# Designing an antibody Fv against an HTH cro/C1-type domain-containing protein

The target, an HTH cro/C1-type domain-containing protein from Bacillota: MTKKVIVKIHELTKEKGISLRELSRLTDIRHAALSELANQKRQNINFKHIEKIAEAFNIEDIRDIIDFDKNNY

The starting Fv, numbered sequentially along each chain (H: marks heavy, L: light, and target residues have no prefix): VH: EVQLVESGGGLVQPGGSLRLSCAASGFDITKVSMHWVRQAPGKGLEWVASIIPVLDKTYYADSVKGRFTISADTSKNTAYLQMNSLRAEDTAVYYCARTFELSTDELAMAYWGQGTLVTVSS VL: DIQMTQSPSSLSASVGDRVTITCRASQSIDNDLAWYQQKPGKAPKLLIYSATSLQSGVPSRFSGSRSGTDFTLTISSLQPEDFATYYCQQDYSVRDTFGEGTKVEIK

All structures here were modeled, so every effect on binding should be read as a prediction.

## The contacts around R21

The first candidate changed D to E at position L:32 in CDR-L1, where the aspartate formed a salt bridge with the target's R21. The predicted effect was neutral. The glutamate kept the bridge and added packing against R21, suggesting that either acid could reach this charge. The starting design remained the current lead.

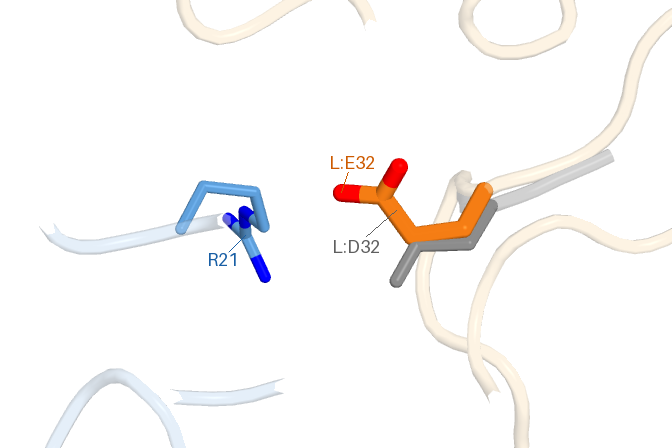
D to E at L:32 beside R21, with the old side chain gray, the new one orange and the target blue. Only one of the repeated predictions is pictured each time, with dashes for its possible hydrogen bonds; a bond that most other predictions lack is treated as absent in the text.

Next came E to R at position H:106, a CDR-H3 residue that only grazed R21. This edit was expected to help, and the candidate became the current lead. The arginine made no lasting target contact, but salt bridges appeared between H:K57 and E55 and between L:D30 and R21, while H:L107 lost its packing on E22. The benefit was probably indirect, perhaps a shift in how the loop sat.

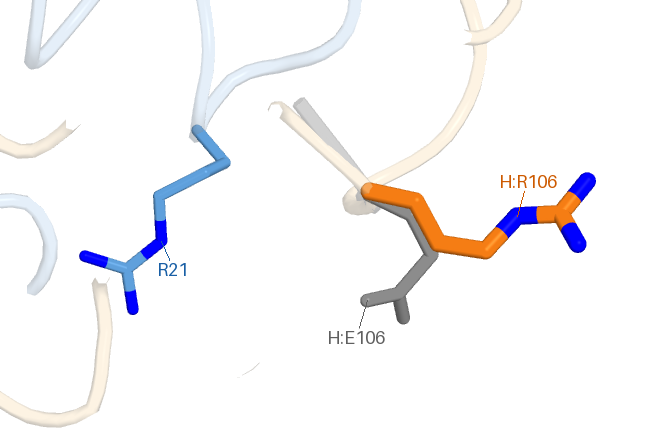
E to R at H:106, with target R21.

One candidate combined V to Y at position H:54, L to I at H:102, S to H at H:103 and L to I at H:107. H:V54 had brushed K16. H:L102 had packed on I18 and E22 and hydrogen-bonded through its backbone to S19, H:S103 had paired backbones with G17, and H:L107 had lain against R21 and R25. The predicted effect was strongly negative. No reliable bound arrangement emerged, and no single edit could be blamed.

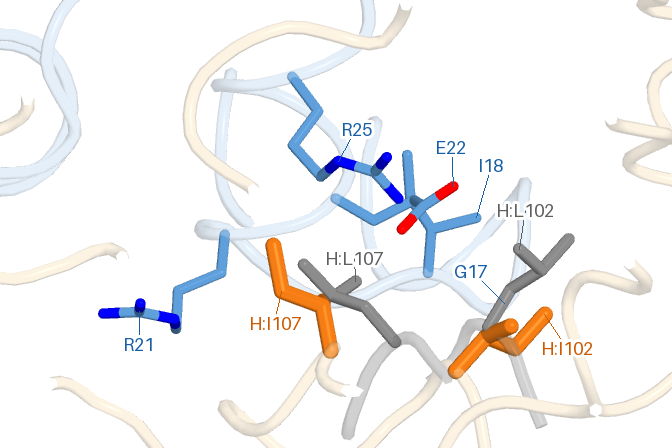
L to I at H:102 and H:107, with target G17, I18, R21, E22 and R25.

The edit L to Y at position H:107 was then made alone, replacing the leucine that rested on R21 and R25. It was expected to hurt badly. The complex again could not be modeled with confidence, possibly because the ring was too large for the space beside the two arginines.

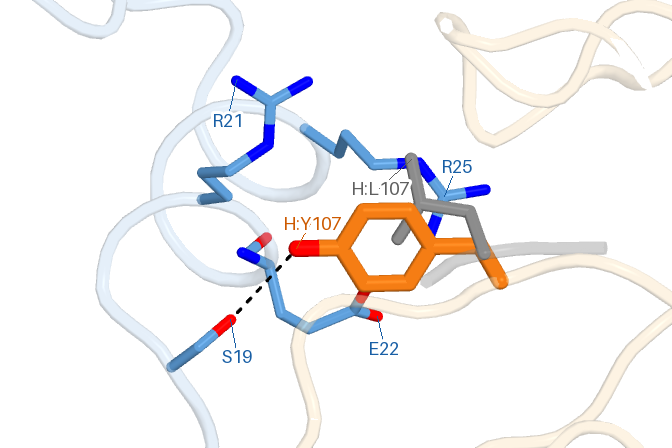
L to Y at H:107, with target S19, R21, E22 and R25.

## L26 and the G17–S19 loop

In CDR-H2, I to L at position H:52 altered a side chain that packed on the target's L26. The predicted effect was positive, and this became the current lead. Leucine touched the same residue, and the H:K57 salt bridge to E55 disappeared. These contacts did not explain the gain, although moving the branch point may have improved the hydrophobic fit.

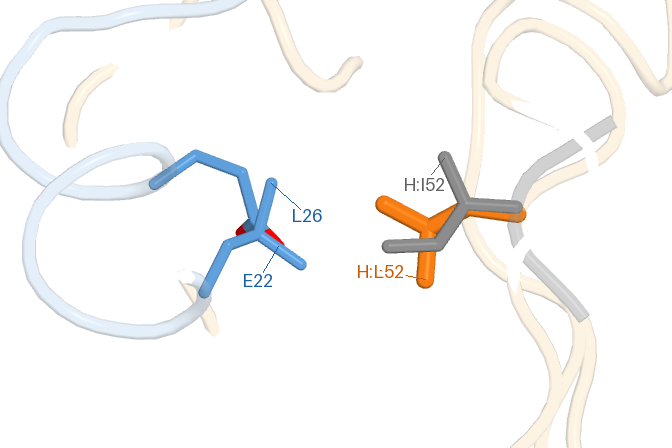
I to L at H:52, with target E22 and L26.

The following candidate carried Y to N at position H:59, S to G at H:103, Y to V at L:92 and S to R at L:93. H:Y59 had packed on L26, and L:Y92 had skimmed R25 and R30. The backbones of H:S103 and L:S93 had bonded to G17 and R25, respectively. Together the edits were expected to hurt. H:N59 lost hold of L26, and H:L102 and H:T104 lost their hydrogen bonds to S19. These losses apparently outweighed new links from L:R93 to D28, H:G103 to E22 and H:D105 to S19.

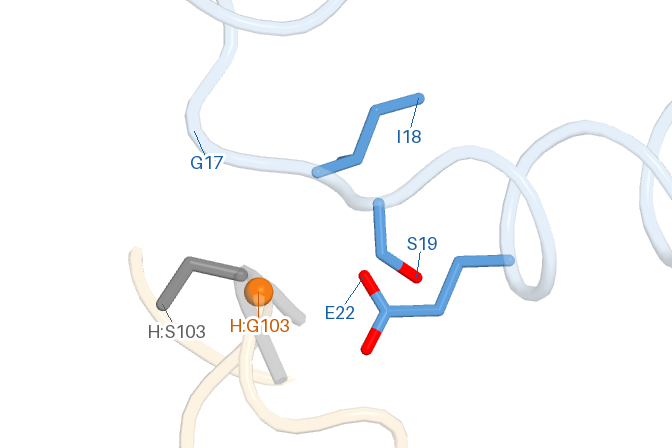
S to G at H:103, with target G17, I18, S19 and E22.

Four heavy-chain edits followed: L to H at position H:52, L to S at H:55, L to R at H:102 and S to A at H:103. The leucines had covered L26, K16 and F57, and I18 and E22, respectively, while the serine had bonded to G17. The predicted effect was severely negative, with no dependable docking. Replacing three hydrophobic contacts with polar side chains was a plausible cause.

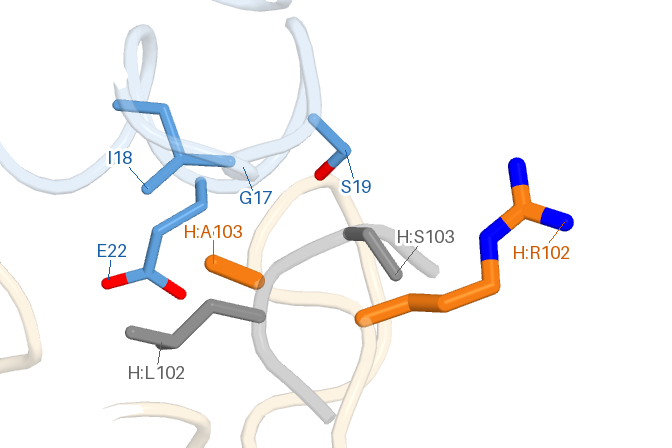
L to R at H:102 and S to A at H:103, laid onto the earlier design's pose, with target G17, I18, S19 and E22.

## The R21 salt bridge and the heavy-chain loops

The edit D to E at position L:32, the salt-bridge partner of R21, was repeated on the current lead. Once more, no real change was predicted. Glutamate both paired with and packed on R21, so charge seemed to matter more than length.

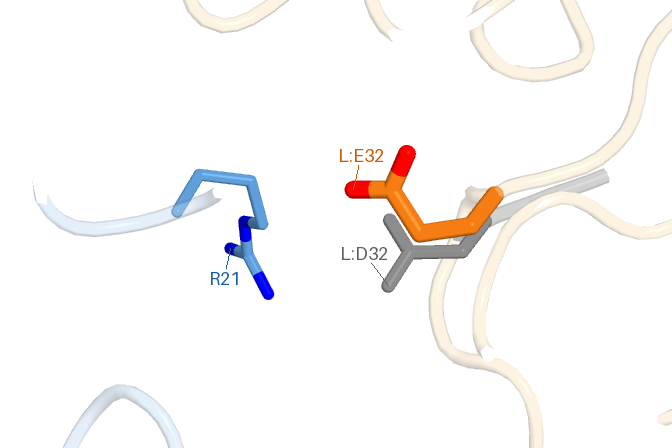
D to E at L:32, with target R21.

With L to F at position H:102, a ring replaced the leucine that lay on I18 and E22 and bonded to S19. This was expected to hurt. Phenylalanine packed on G17, I18 and E22, and H:D105 gained a salt bridge to R21. However, backbone hydrogen bonds were lost from H:102 and H:T104 to S19, from H:S103 to G17 and from H:L55 to N58. The ring probably pushed the two backbones apart.

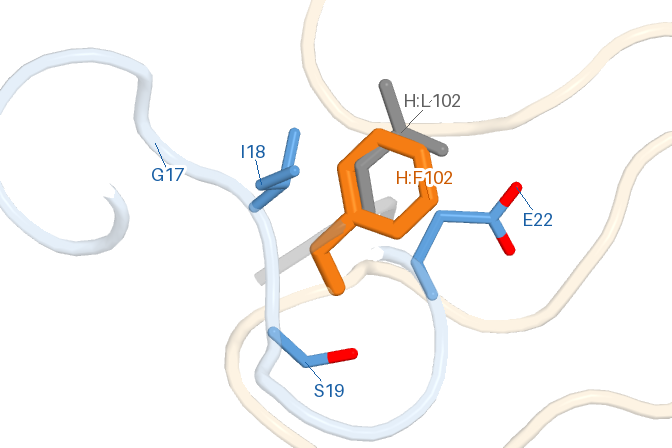
L to F at H:102, with target G17, I18, S19 and E22.

The edit P to L at position H:53 concerned a CDR-H2 residue with no stable target contact. Its predicted effect was negligible. Leucine made none either, consistent with a position outside the binding surface.

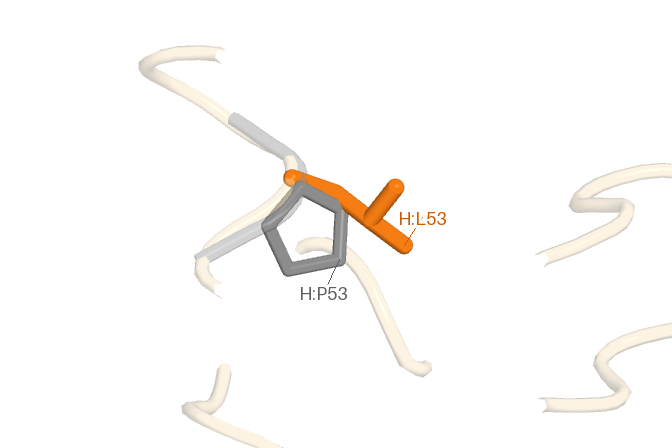
P to L at H:53, with no target residue near enough to be drawn.

In CDR-H3, E to D at position H:101 shortened an acid that had no regular partner on the target. It was expected neither to help nor to hurt. Aspartate merely brushed G17, apparently too lightly to matter.

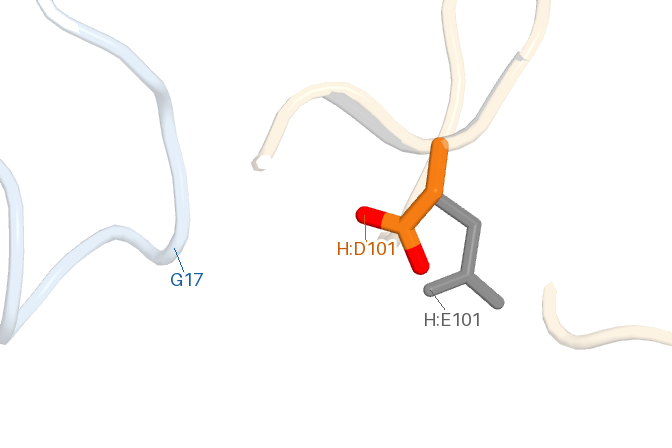
E to D at H:101, with target G17.

## CDR-H3 and CDR-L3 along I18 to R25

Another candidate joined L to Q at position H:102 with D to S at L:91, Y to L at L:92 and D to T at L:96. Besides the leucine on I18 and E22, this affected three neighbors of R25: L:D91 had bonded to it through the backbone, L:Y92 had grazed it and L:D96 had formed a salt bridge. A large negative effect was predicted. The Fv docked differently, with L:L92 on G17, I18 and S19 and the other three new residues disengaged. Weakening two anchoring regions together may have released the original arrangement.

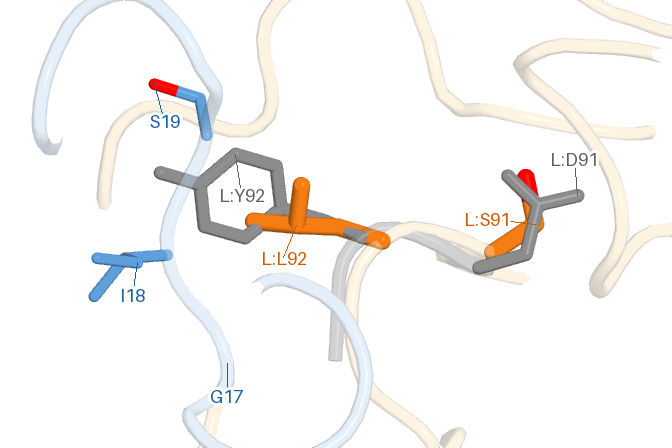
Y to L at L:92 and D to S at L:91, with the old binder laid onto the new pose and target G17, I18 and S19.

The single edit L to V at position H:102 trimmed the side chain resting on I18 and E22. The predicted effect was about nil. Valine preserved that packing and the bonds to S19, which suggested that a compact aliphatic group was sufficient.

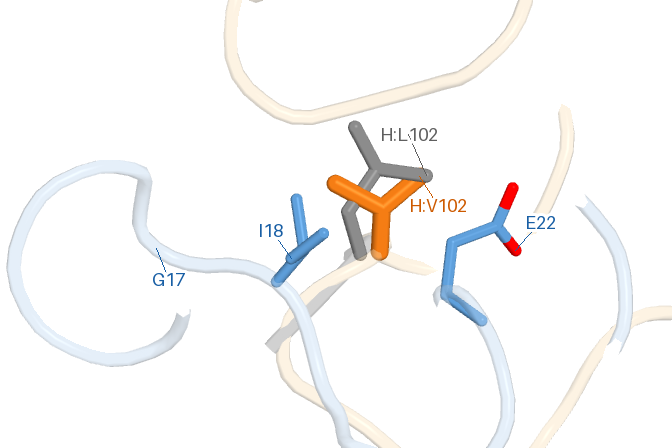
L to V at H:102, with target G17, I18 and E22.

Next were L to M at position H:52, L to Y at H:102, S to G at H:103 and S to H at L:93. The old residues had contacted, in order, L26, the I18/S19/E22 patch, G17 and R25. This set was expected to hurt greatly. H:M52 and H:Y102 kept their packing and L:H93 met D28, but the backbone bonds to G17 and S19 vanished. H:D105 bonded to S19 and E22, bringing its charge close to that of E22. The lost backbone bonds echoed the phenylalanine result, though the tyrosine was not tested alone.

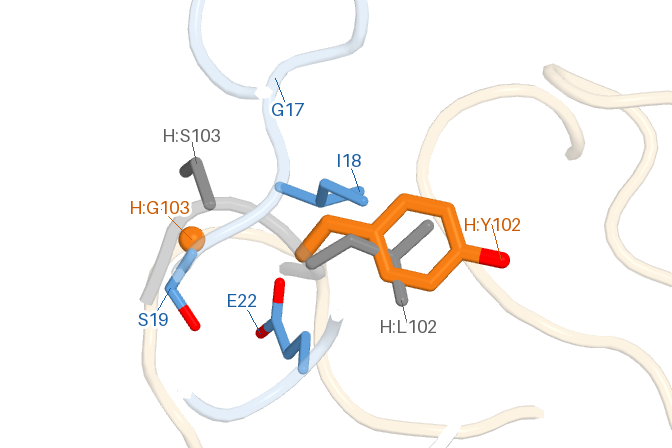
L to Y at H:102 and S to G at H:103, with target G17, I18, S19 and E22.

A further candidate made V to Q at position H:54, S to I at H:103, S to H at L:93 and V to I at L:94. H:V54 had lightly touched K16 and I18, the serines had bonded to G17 and R25, and L:V94 had packed on R25 and L26. The predicted effect was sharply negative. Yet H:I103 added packing on G17 and I18, L:H93 bonded to D28, L:I94 paired backbones with R25, and H:K57 regained its bridge to E55. H:L102 lost one bond to S19 and H:L107 left R25, but the contacts did not clearly account for so large a drop.

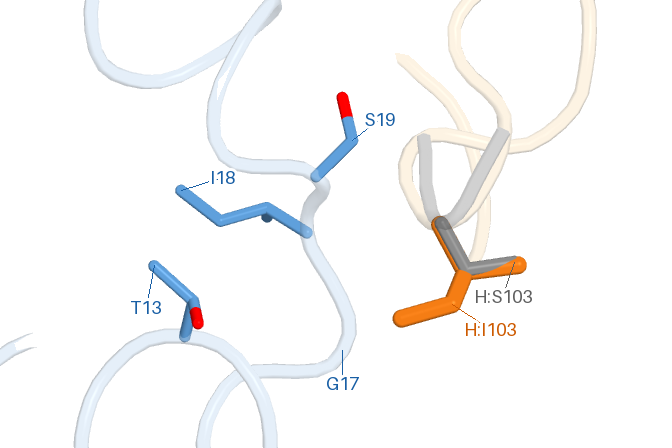
S to I at H:103, with target T13, G17, I18 and S19.

The edit L to F at position H:107 returned to the leucine against R21 and R25. It was expected to hurt substantially. Phenylalanine touched both arginines and E22, and H:D105 bonded to S19, but H:L102 and H:T104 lost their own bonds to S19. As with tyrosine, aromatic bulk here probably displaced CDR-H3.

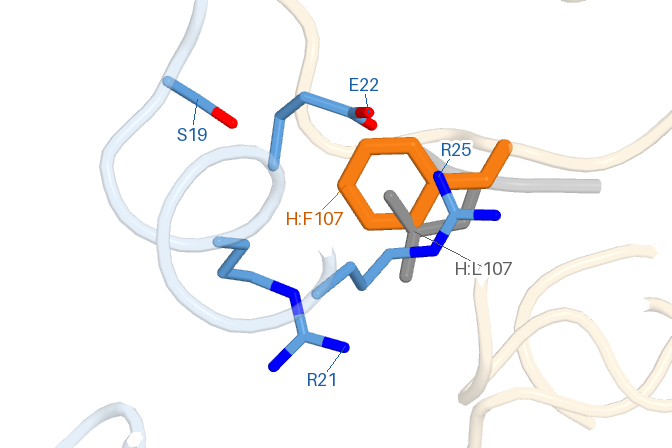
L to F at H:107, with target S19, R21, E22 and R25.

## The R25 and K16 sides of the site

In CDR-L3, V to T at position L:94 put a hydroxyl on the side chain that packed against R25 and L26. No appreciable effect was predicted. Threonine kept both contacts, presumably because its shape resembled valine's.

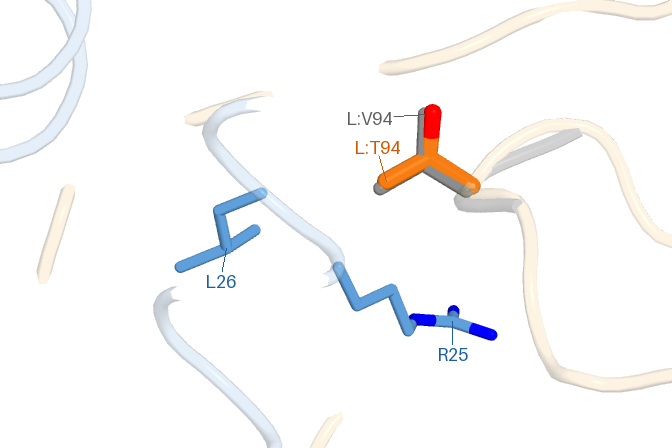
V to T at L:94, with target R25 and L26.

Then came K to R at position H:31 in CDR-H1, E to D at H:101, D to E at L:32 and D to P at L:96. The two heavy-chain residues had lacked steady contacts, whereas L:D32 and L:D96 had formed salt bridges with R21 and R25. The predicted effect was positive, making this the current lead. H:R31 hydrogen-bonded to the backbone of K16 and G17 and packed on G17, which H:D101 just touched. L:E32 held R21, L:P96 gave up the R25 bridge, and H:L102 lost one of its bonds to S19. Since the H:101 and L:32 edits had been neutral alone, the arginine was a likely contributor, but its effect could not be separated from the proline's or from the combination.

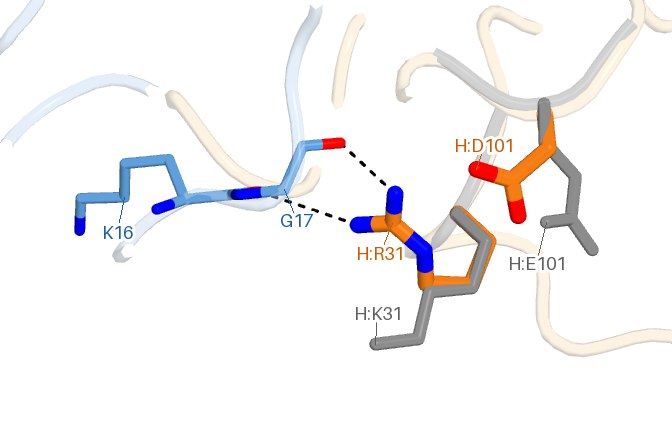
K to R at H:31 and E to D at H:101, with target K16 and G17.

## The interface as a whole

That candidate was the best overall. It carried its own four edits plus E to R at H:106 and I to L at H:52, and it was predicted to bind far better than the start, with moderate confidence in the modeled interface.

Its sequence: VH: EVQLVESGGGLVQPGGSLRLSCAASGFDITRVSMHWVRQAPGKGLEWVASILPVLDKTYYADSVKGRFTISADTSKNTAYLQMNSLRAEDTAVYYCARTFDLSTDRLAMAYWGQGTLVTVSS VL: DIQMTQSPSSLSASVGDRVTITCRASQSIDNELAWYQQKPGKAPKLLIYSATSLQSGVPSRFSGSRSGTDFTLTISSLQPEDFATYYCQQDYSVRPTFGEGTKVEIK

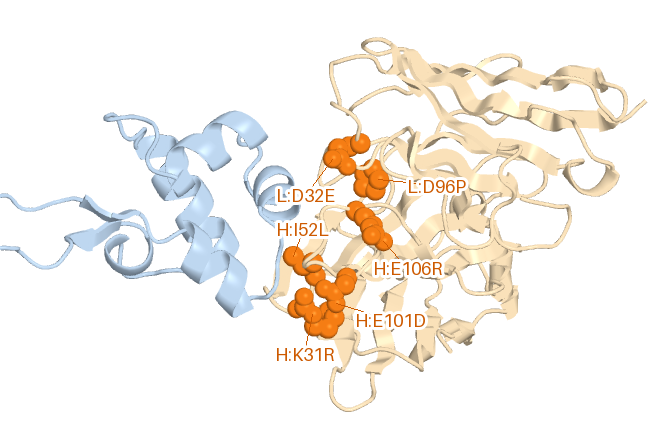
The final complex, with the target pale blue, the binder pale orange and side chains that differ from the start as orange spheres.

The predictions favored a binder whose backbone at H:102 to H:104 lay close enough to hydrogen-bond with the target's G17 and S19. That went with leucine or valine at H:102 over I18 and E22, and leucine at H:107 against R21, E22 and R25. Serine at H:103 was the safest choice, since every replacement fared poorly, though always alongside other edits.

Around this core, the models favored acids at L:30 and L:32 for R21, and leucine at H:52 with valine or threonine at L:94 for L26. H:L55 covered K16 and F57, H:K57 bonded to E55 and N58, and arginine at H:31 reached the backbone of K16 and G17. Arginine was also preferred to glutamate at H:106, despite making no steady contact.

The predictions argued against aromatic rings at H:102 and H:107, against making several hydrophobic contacts polar at once, and against gaining side-chain packing at the cost of the backbone bonds to the target's G17–S19 loop.